The target is a polyketide cyclase from Actinomycetes, possibly a single domain of the full protein. The site lies mostly on its β-strands, bordered by a loop and helical residues, and offers aromatic and aliphatic side chains among polar ones.

Target sequence: MPEAFASAVIPARVTTVWRVVRDFGGLAAWQPAVADCVLAGAEAPDRVGCVRTLSMADGETVVESLLALDDRTRSLTYGIVSSPYPVRSYQATMWVLPLTATDETFVGWSVNFDCDRAHTDELTKTFRTDVFAAGLRGLADHCHTP

The starting minibinder, of 78 residues: GKSKYYLARVYNPKKNEIRHEVIRKKDGEFQVLASPKPDQDLDDQEVDEKIKKKIKKFLKEYLGDEDVDIKVIAEIIN

Predicted structure:
Amino acid sequence: MPEAFASAVIPARVTTVWRVVRDFGGLAAWQPAVADCVLAGAEAPDRVGCVRTLSMADGETVVESLLALDDRTRSLTYGIVSSPYPVRSYQATMWVLPLTATDETFVGWSVNFDCDRAHTDELTKTFRTDVFAAGLRGLADHCHTP
Amino acid sequence: GKSKYYLARVYNPKKNEIRHEVIRKKDGEFQVLASPKPDQDLDDQEVDEKIKKKIKKFLKEYLGDEDVDIKVIAEIIN
């Protein structure tokens, strides 16, 4: 099963970064790939099964569901309900760790996905660079204290 | 100097354990900042081969365990 991964060190405390990452409905505030993010229904944004609809900067629509959120380990897992990507499945995790020696935060963002073999290399690069790496740079800018 | 950060995978075959090492390079010096246990295997990303060799040498000395397999998997965005 193909995987993609990016990571970042953000010059902000882990509680600051986690507050932003855990806000499932707040993705558009920091992810440059996302122009708008709307939560479905009246469900709390931190409950498993919460759905977000993303209006992507390129005009496409992505619908995602929250699969797990754990404030103790500071991890969040989500999956695709609907997207323009030629995937059969997509399950991604963001997780944050305190770097206490430097008072910074490490963020990891990874996915396991399934697709036709012909799409593997292109999708891996797209997720790693255009979604995760670009998103992590946006997250750092959002949390950055100049 | 500006800091650069790297992620390495360390596998101990005797214990069948995997962990990650978050490593800072600053002013020519390496420092381990965190050693999380992973929740999944991660794909390699391109990292300069000279820096990979230096990181592997540093981690072998830091860990003191000759039986580990070390793989530098990413330069971390900062």
């Amino acid at each position: 099963m193909p995987e993609a991964f990016a990571s970042a060190v953000i010059p902000a405390r882990v509680t600051t970064v986690w507050r932003v990452v855990r806000d499932f409905g707040g993705l558009a505030a920091w992810q440059p790939a996302v122009a708008d993010c709307v939560l479905a229904g009246a469900e709390a944004p931190d409950r498993v099964g919460c759905v977000r609809t993303l209006s992507m900067a390129d005009g496409e629509t992505v619908v995602e569901s929250l699969l797990a959120l754990d404030d103790r380990t500071r991890s969040l897992t989500y999956g695709i309900v609907s997207s323009p990507y030629p995937v059969r499945s997509y399950q991604a995790t963001m997780w944050v760790l305190p770097l206490t020696a430097t008072d910074e935060t490490f963020v990891g963002w990874s996915v396991n996905f399934d697709c036709d073999r012909a799409h593997t290399d292109e999708l891996t690069k797209t997720f790693r660079t255009d979604v995760f790496a670009a998103g992590l740079r946006g997250l750092a800018d959002h949390c950055h204290t100049p | 100097g500006k800091s650069k950060y790297y992620l390495a995978r360390v596998y101990n075959p005797k214990k069948n354990e995997i962990r990650h090492e978050v490593i800072r390079k600053k002013d020519g010096e390496f420092q381990v900042l965190a050693s999380p246990k992973p929740d999944q295997d991660l794909d390699d990303q391109e990292v300069d081969e000279k820096i990979k060799k230096k990181i592997k040498k540093f981690l072998k000395e830091y860990l003191g365990d000759e039986d580990v397999d070390i793989k530098v998997i990413a330069e971390i965005i900062n």

All structures and binding outcomes here are predictions, with no experiment behind them. Each design makes one substitution in the binder and is compared with the parent sequence, the best so far, which is replaced only when a design improves on it.

The first design substitutes I to E at position 76, in a loop. The starting binder has no reliable placement on the target, so its contacts are unknown. The predicted grip loosens. The variant cannot be placed either, leaving the cause open.

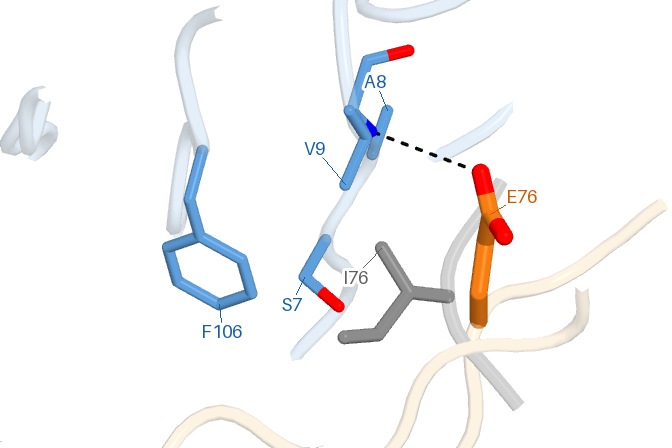
I to E at position 76, with the old side chain gray, the new one orange and target residues S7, A8, V9 and F106 blue. These views use one predicted model apiece and draw its polar contacts as dashes; the discussion ignores those that don't recur across predictions.

For I to V at position 77, next along the loop, predicted binding is down. Valine offers less nonpolar surface, which may matter, but neither binder has dependable contacts to compare.

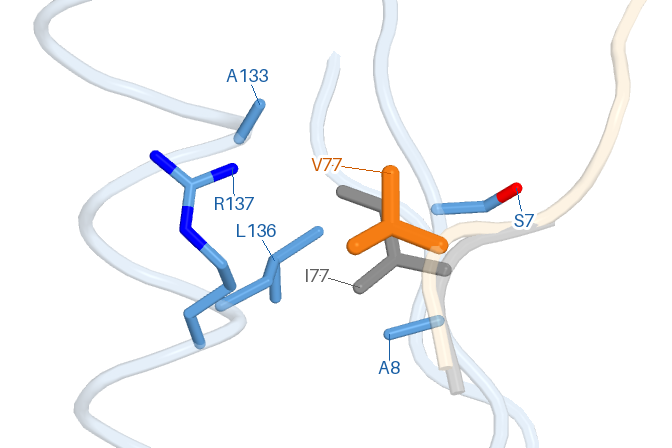
I to V at position 77, with target S7, A8, A133, L136 and R137.

Carrying A to K at position 34, in its third strand, the binder is expected to bind worse than the parent sequence. A long, charged side chain replaces a methyl group, in surroundings that remain uncertain.

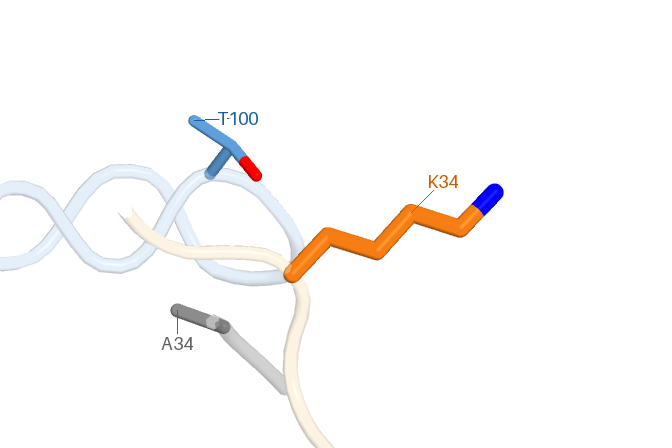
A to K at position 34, with the old binder overlaid on the new pose near target T100.

The substitution I to R at position 76 is predicted to harm binding. The binder still finds no settled position. With glutamate also unfavorable, this spot may be unsuited to long, charged side chains of either sign.

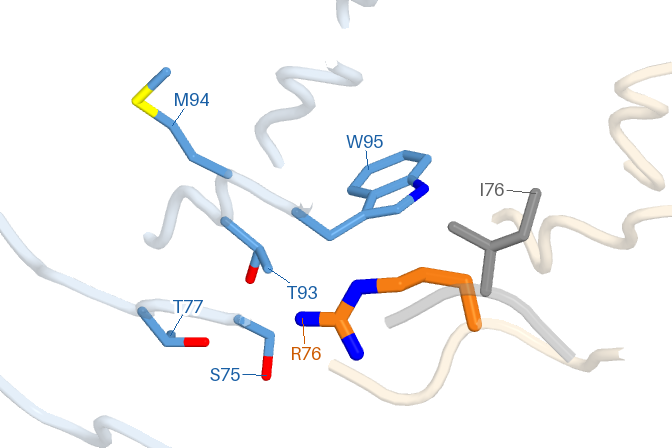
I to R at position 76, with the old binder overlaid on the new pose near target T93, M94 and W95.

Modelling suggests that N to I at position 78, the binder's last residue, loosens binding. An amide gives way to a hydrocarbon, but no trustworthy contacts explain the result.

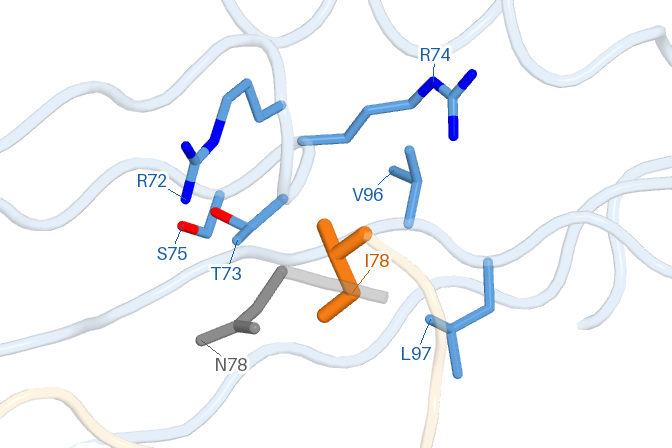
N to I at position 78, with the old binder overlaid on the new pose near target R74, V96 and L97.

The binder is next altered by I to A at position 76. Its predicted grip tightens greatly, and this design becomes the parent sequence. The complex is now well defined, with binder A76 resting against target S7 and A8. A methyl group probably fits close to this strand where isoleucine, glutamate and arginine are too bulky.

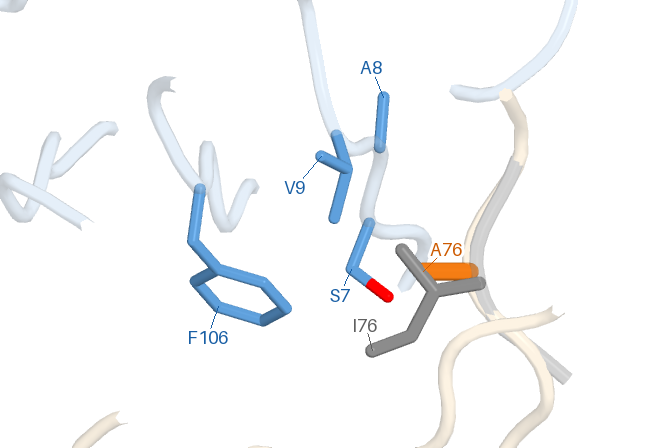
I to A at position 76, with target S7, A8, V9 and F106.

L to I at position 42 changes a loop residue that lies against target F5. Predicted binding is about flat, and leucine stays. Isoleucine also reaches F5, which may be enough here, although binder I73 loses that ring and binder D41 nears the like charge of target E3.

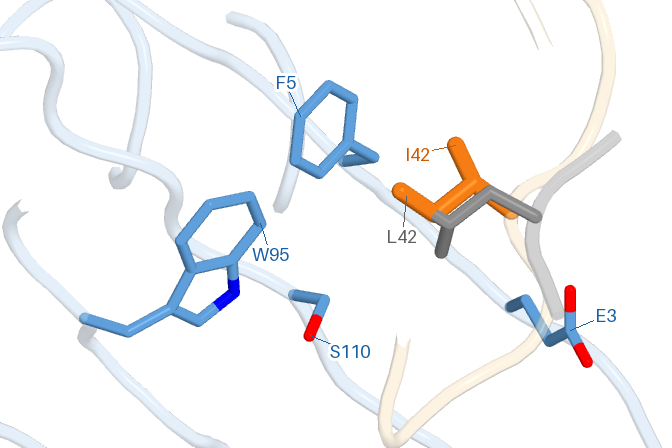
L to I at position 42, with target E3, F5, W95 and S110.

Binder Y5, in the first strand, touches target V9 and hydrogen-bonds to target E104. Carrying Y to L at position 5, the binder is expected to bind far worse. It loses its defined placement, plausibly because leucine has neither the ring nor the hydroxyl.

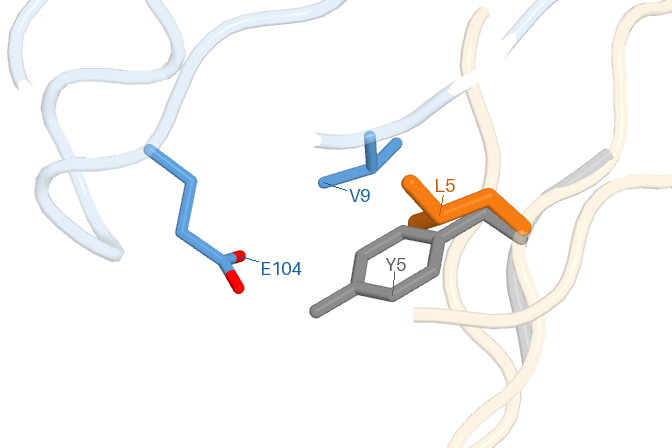
Y to L at position 5, overlaid on the parent pose, with target V9 and E104.

V to A at position 22 trims a second-strand residue that meets target L99 and F106. The substitution is predicted to be very harmful. The docking becomes uncertain, and the two missing methyl groups likely leave a gap against this hydrophobic patch.

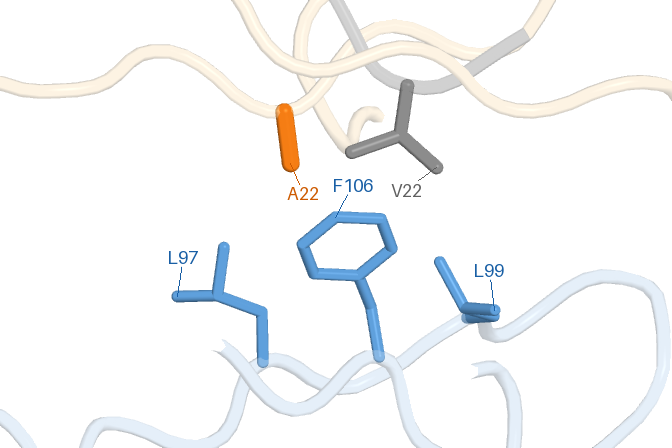
V to A at position 22, with target L97, L99 and F106.

Y to I at position 5 puts a β-branched residue in place of the partner of target V9 and E104. The model suggests much looser binding, with no clear arrangement of the complex. Isoleucine suits strands, but that apparently cannot make up for tyrosine's reach and hydrogen bond.

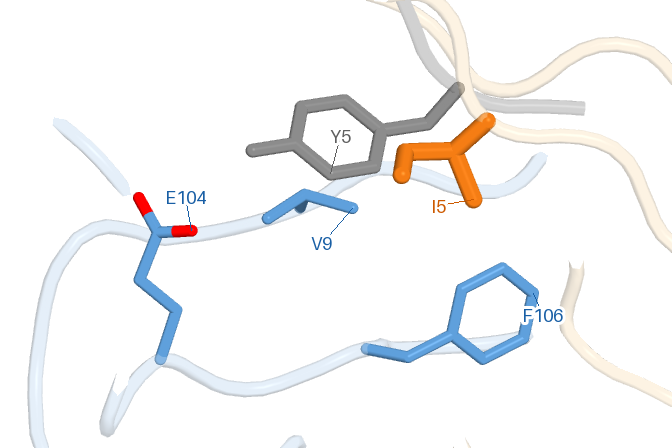
Y to I at position 5, with target V9, E104 and F106.

R to S at position 24 shortens a second-strand residue that only grazes target T102. The predicted grip loosens sharply, and the binder can no longer be placed reliably. So faint a contact hardly explains the loss, though arginine's long aliphatic stem may supply cover that serine lacks.

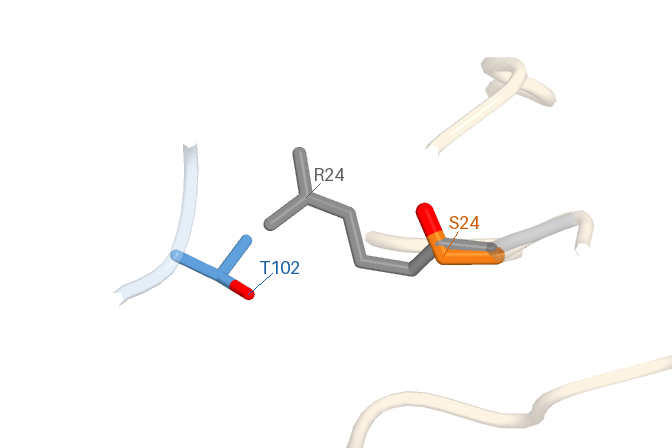
R to S at position 24, overlaid on the parent pose, with target T102.

Q to Y at position 40 replaces a loop residue hydrogen-bonded to target S110. Computed binding is roughly level, so glutamine stays. Tyrosine lies against target W95 and hydrogen-bonds to it, while the S110 bond disappears and binder I77 loses target R137. Gains and losses seem to cancel.

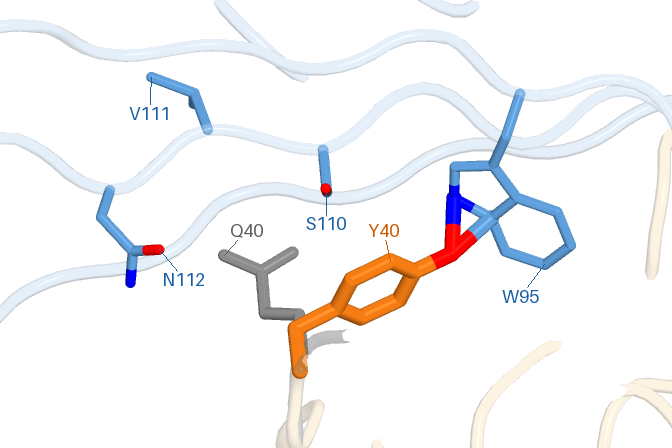
Q to Y at position 40, with target W95, S110, V111 and N112.

With Y to V at position 5, again replacing the contact with target V9 and E104, the binder is expected to bind far worse than the parent sequence. Its placement is unresolved. Leucine, isoleucine and valine together imply that hydrophobicity alone is insufficient here.

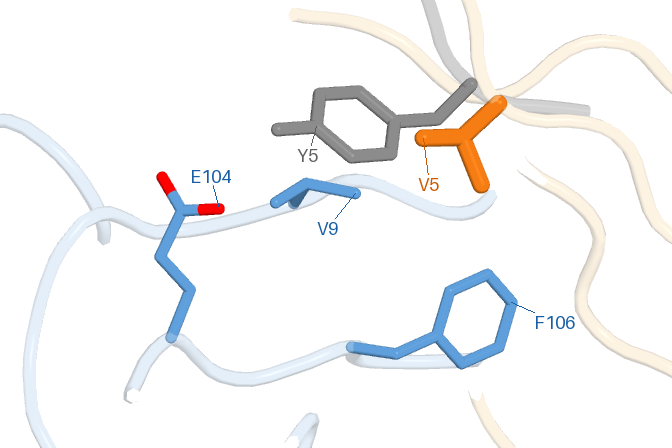
Y to V at position 5, with target V9, E104 and F106.

R to M at position 24 exchanges the arginine that brushes target T102 for an uncharged chain. The substitution is predicted to be beneficial and joins A76 in the parent sequence. Methionine settles against T102, although binder V22 loses touch with target L99. A long, nonpolar chain probably suits threonine's methyl group, whereas arginine brings a charge and serine falls short.

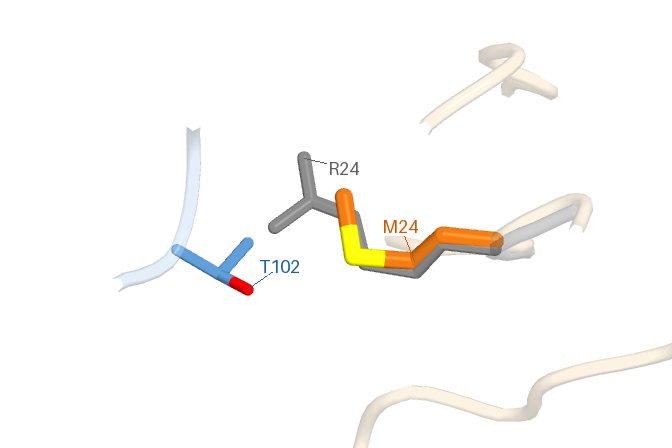
R to M at position 24, with target T102.

L to I at position 42, beside target F5, is now made in the parent sequence containing M24. The modelled complex suggests looser binding. Isoleucine keeps the F5 contact, but binder I73 loses it, and binder D43 loses a backbone hydrogen bond to target E3. That bond may explain why a previously neutral substitution now has a cost.

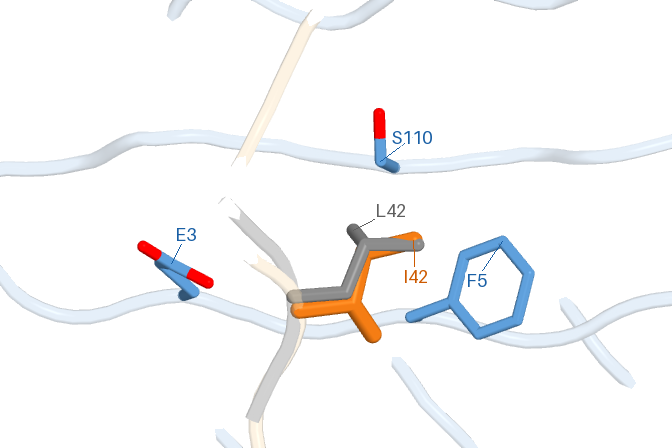
L to I at position 42, with target E3, F5 and S110.

Q to S at position 45 shortens a loop residue that hydrogen-bonds to the backbone of target F5 and leans on target R128. The predicted grip weakens. Serine makes no lasting contact, and the backbone bond between binder D43 and target E3 also goes. Glutamine's length appears to help anchor the loop.

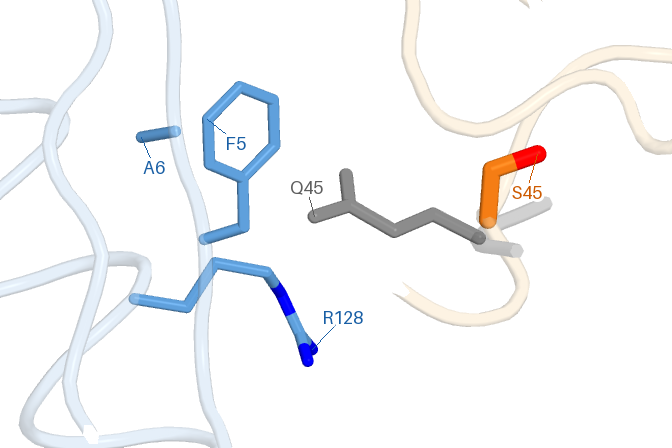
Q to S at position 45, with target F5, A6 and R128.

L to N at position 33 changes a third-strand residue seated against target L99 and T102. Predicted binding is steeply down, and no dependable complex forms in the model. Asparagine is close to leucine in size, so the likely problem is a polar amide facing nonpolar surface.

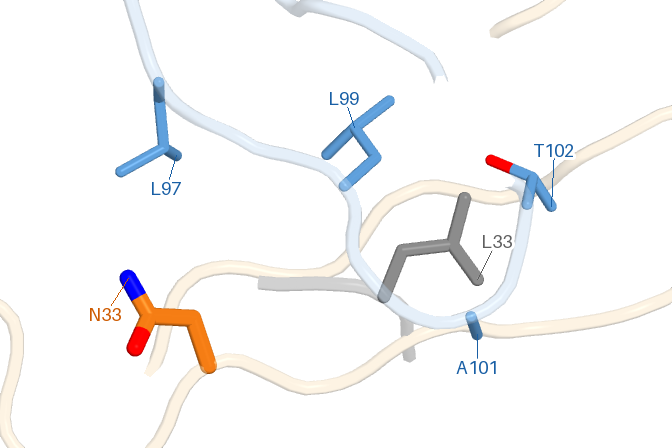
L to N at position 33, overlaid on the parent pose, with target L97, L99, A101 and T102.

Carrying L to M at position 42, where leucine meets target F5, the binder is expected to bind worse. Methionine touches F5 too, but binder I73 leaves the ring, binder D43 loses its backbone bond to target E3, and binder D41 approaches that same acidic residue. Leucine's particular shape seems to support the neighboring contacts better than either alternative.

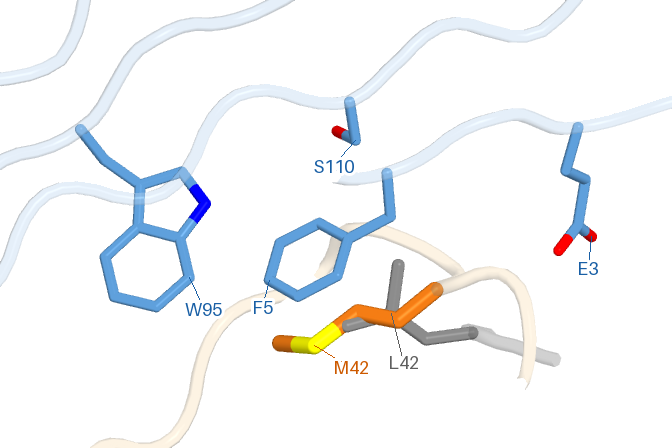
L to M at position 42, with target E3, F5, W95 and S110.

P to Y at position 36 replaces a third-strand proline lying on target W95 and L97. The substitution is predicted to help binding and is kept. Tyrosine retains the L97 contact and hydrogen-bonds to W95, while binder V22 regains target L99 and binder Q40 gives up its bond to target S110. The benefit may come from combining nonpolar packing with a polar link in one residue.

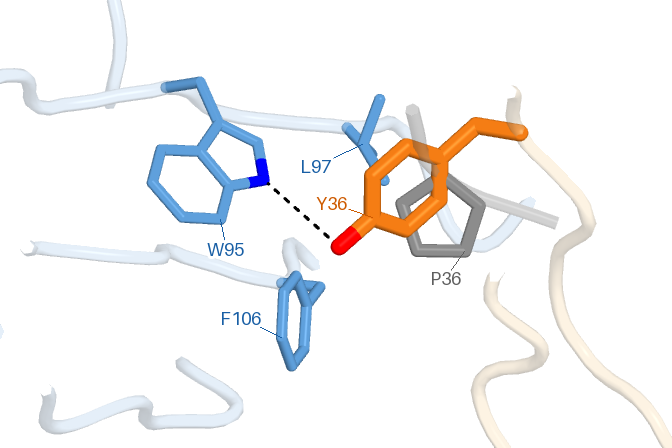
P to Y at position 36, with target W95, L97 and F106.

The best design overall carries I to A at position 76, R to M at position 24 and P to Y at position 36. It has a well-defined modelled interface and is predicted to bind far better than the starting binder.

Final sequence: GKSKYYLARVYNPKKNEIRHEVIMKKDGEFQVLASYKPDQDLDDQEVDEKIKKKIKKFLKEYLGDEDVDIKVIAEAIN

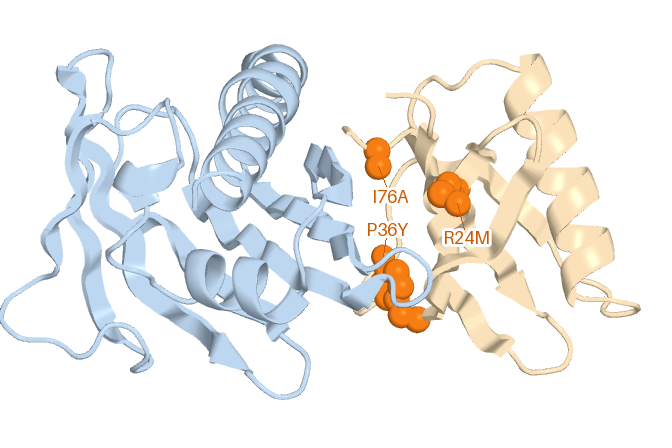
The whole final complex, with the target pale blue, the binder pale orange and the side chains that differ from the start as orange spheres.

Against this target, the predictions favor a small residue at binder position 76, close to target S7 and A8. Beside it, binder I77 forms backbone hydrogen bonds with target S7 and V9 and contacts target A8, A133 and R137. They also favor nonpolar cover of target L99, T102 and F106 by binder V22, M24 and L33. Tyrosine is preferred where packing and hydrogen bonding coincide, at position 5 facing target V9 and E104, and at position 36 facing target W95 and L97. Around target F5, which binder L7 and I73 also touch, the preferred loop has leucine at 42 and glutamine at 45.

The predictions disfavor bulk or charge at binder position 76, aliphatic replacements at 5, a polar amide at 33, and cutting positions 22, 24 or 45 back to small side chains.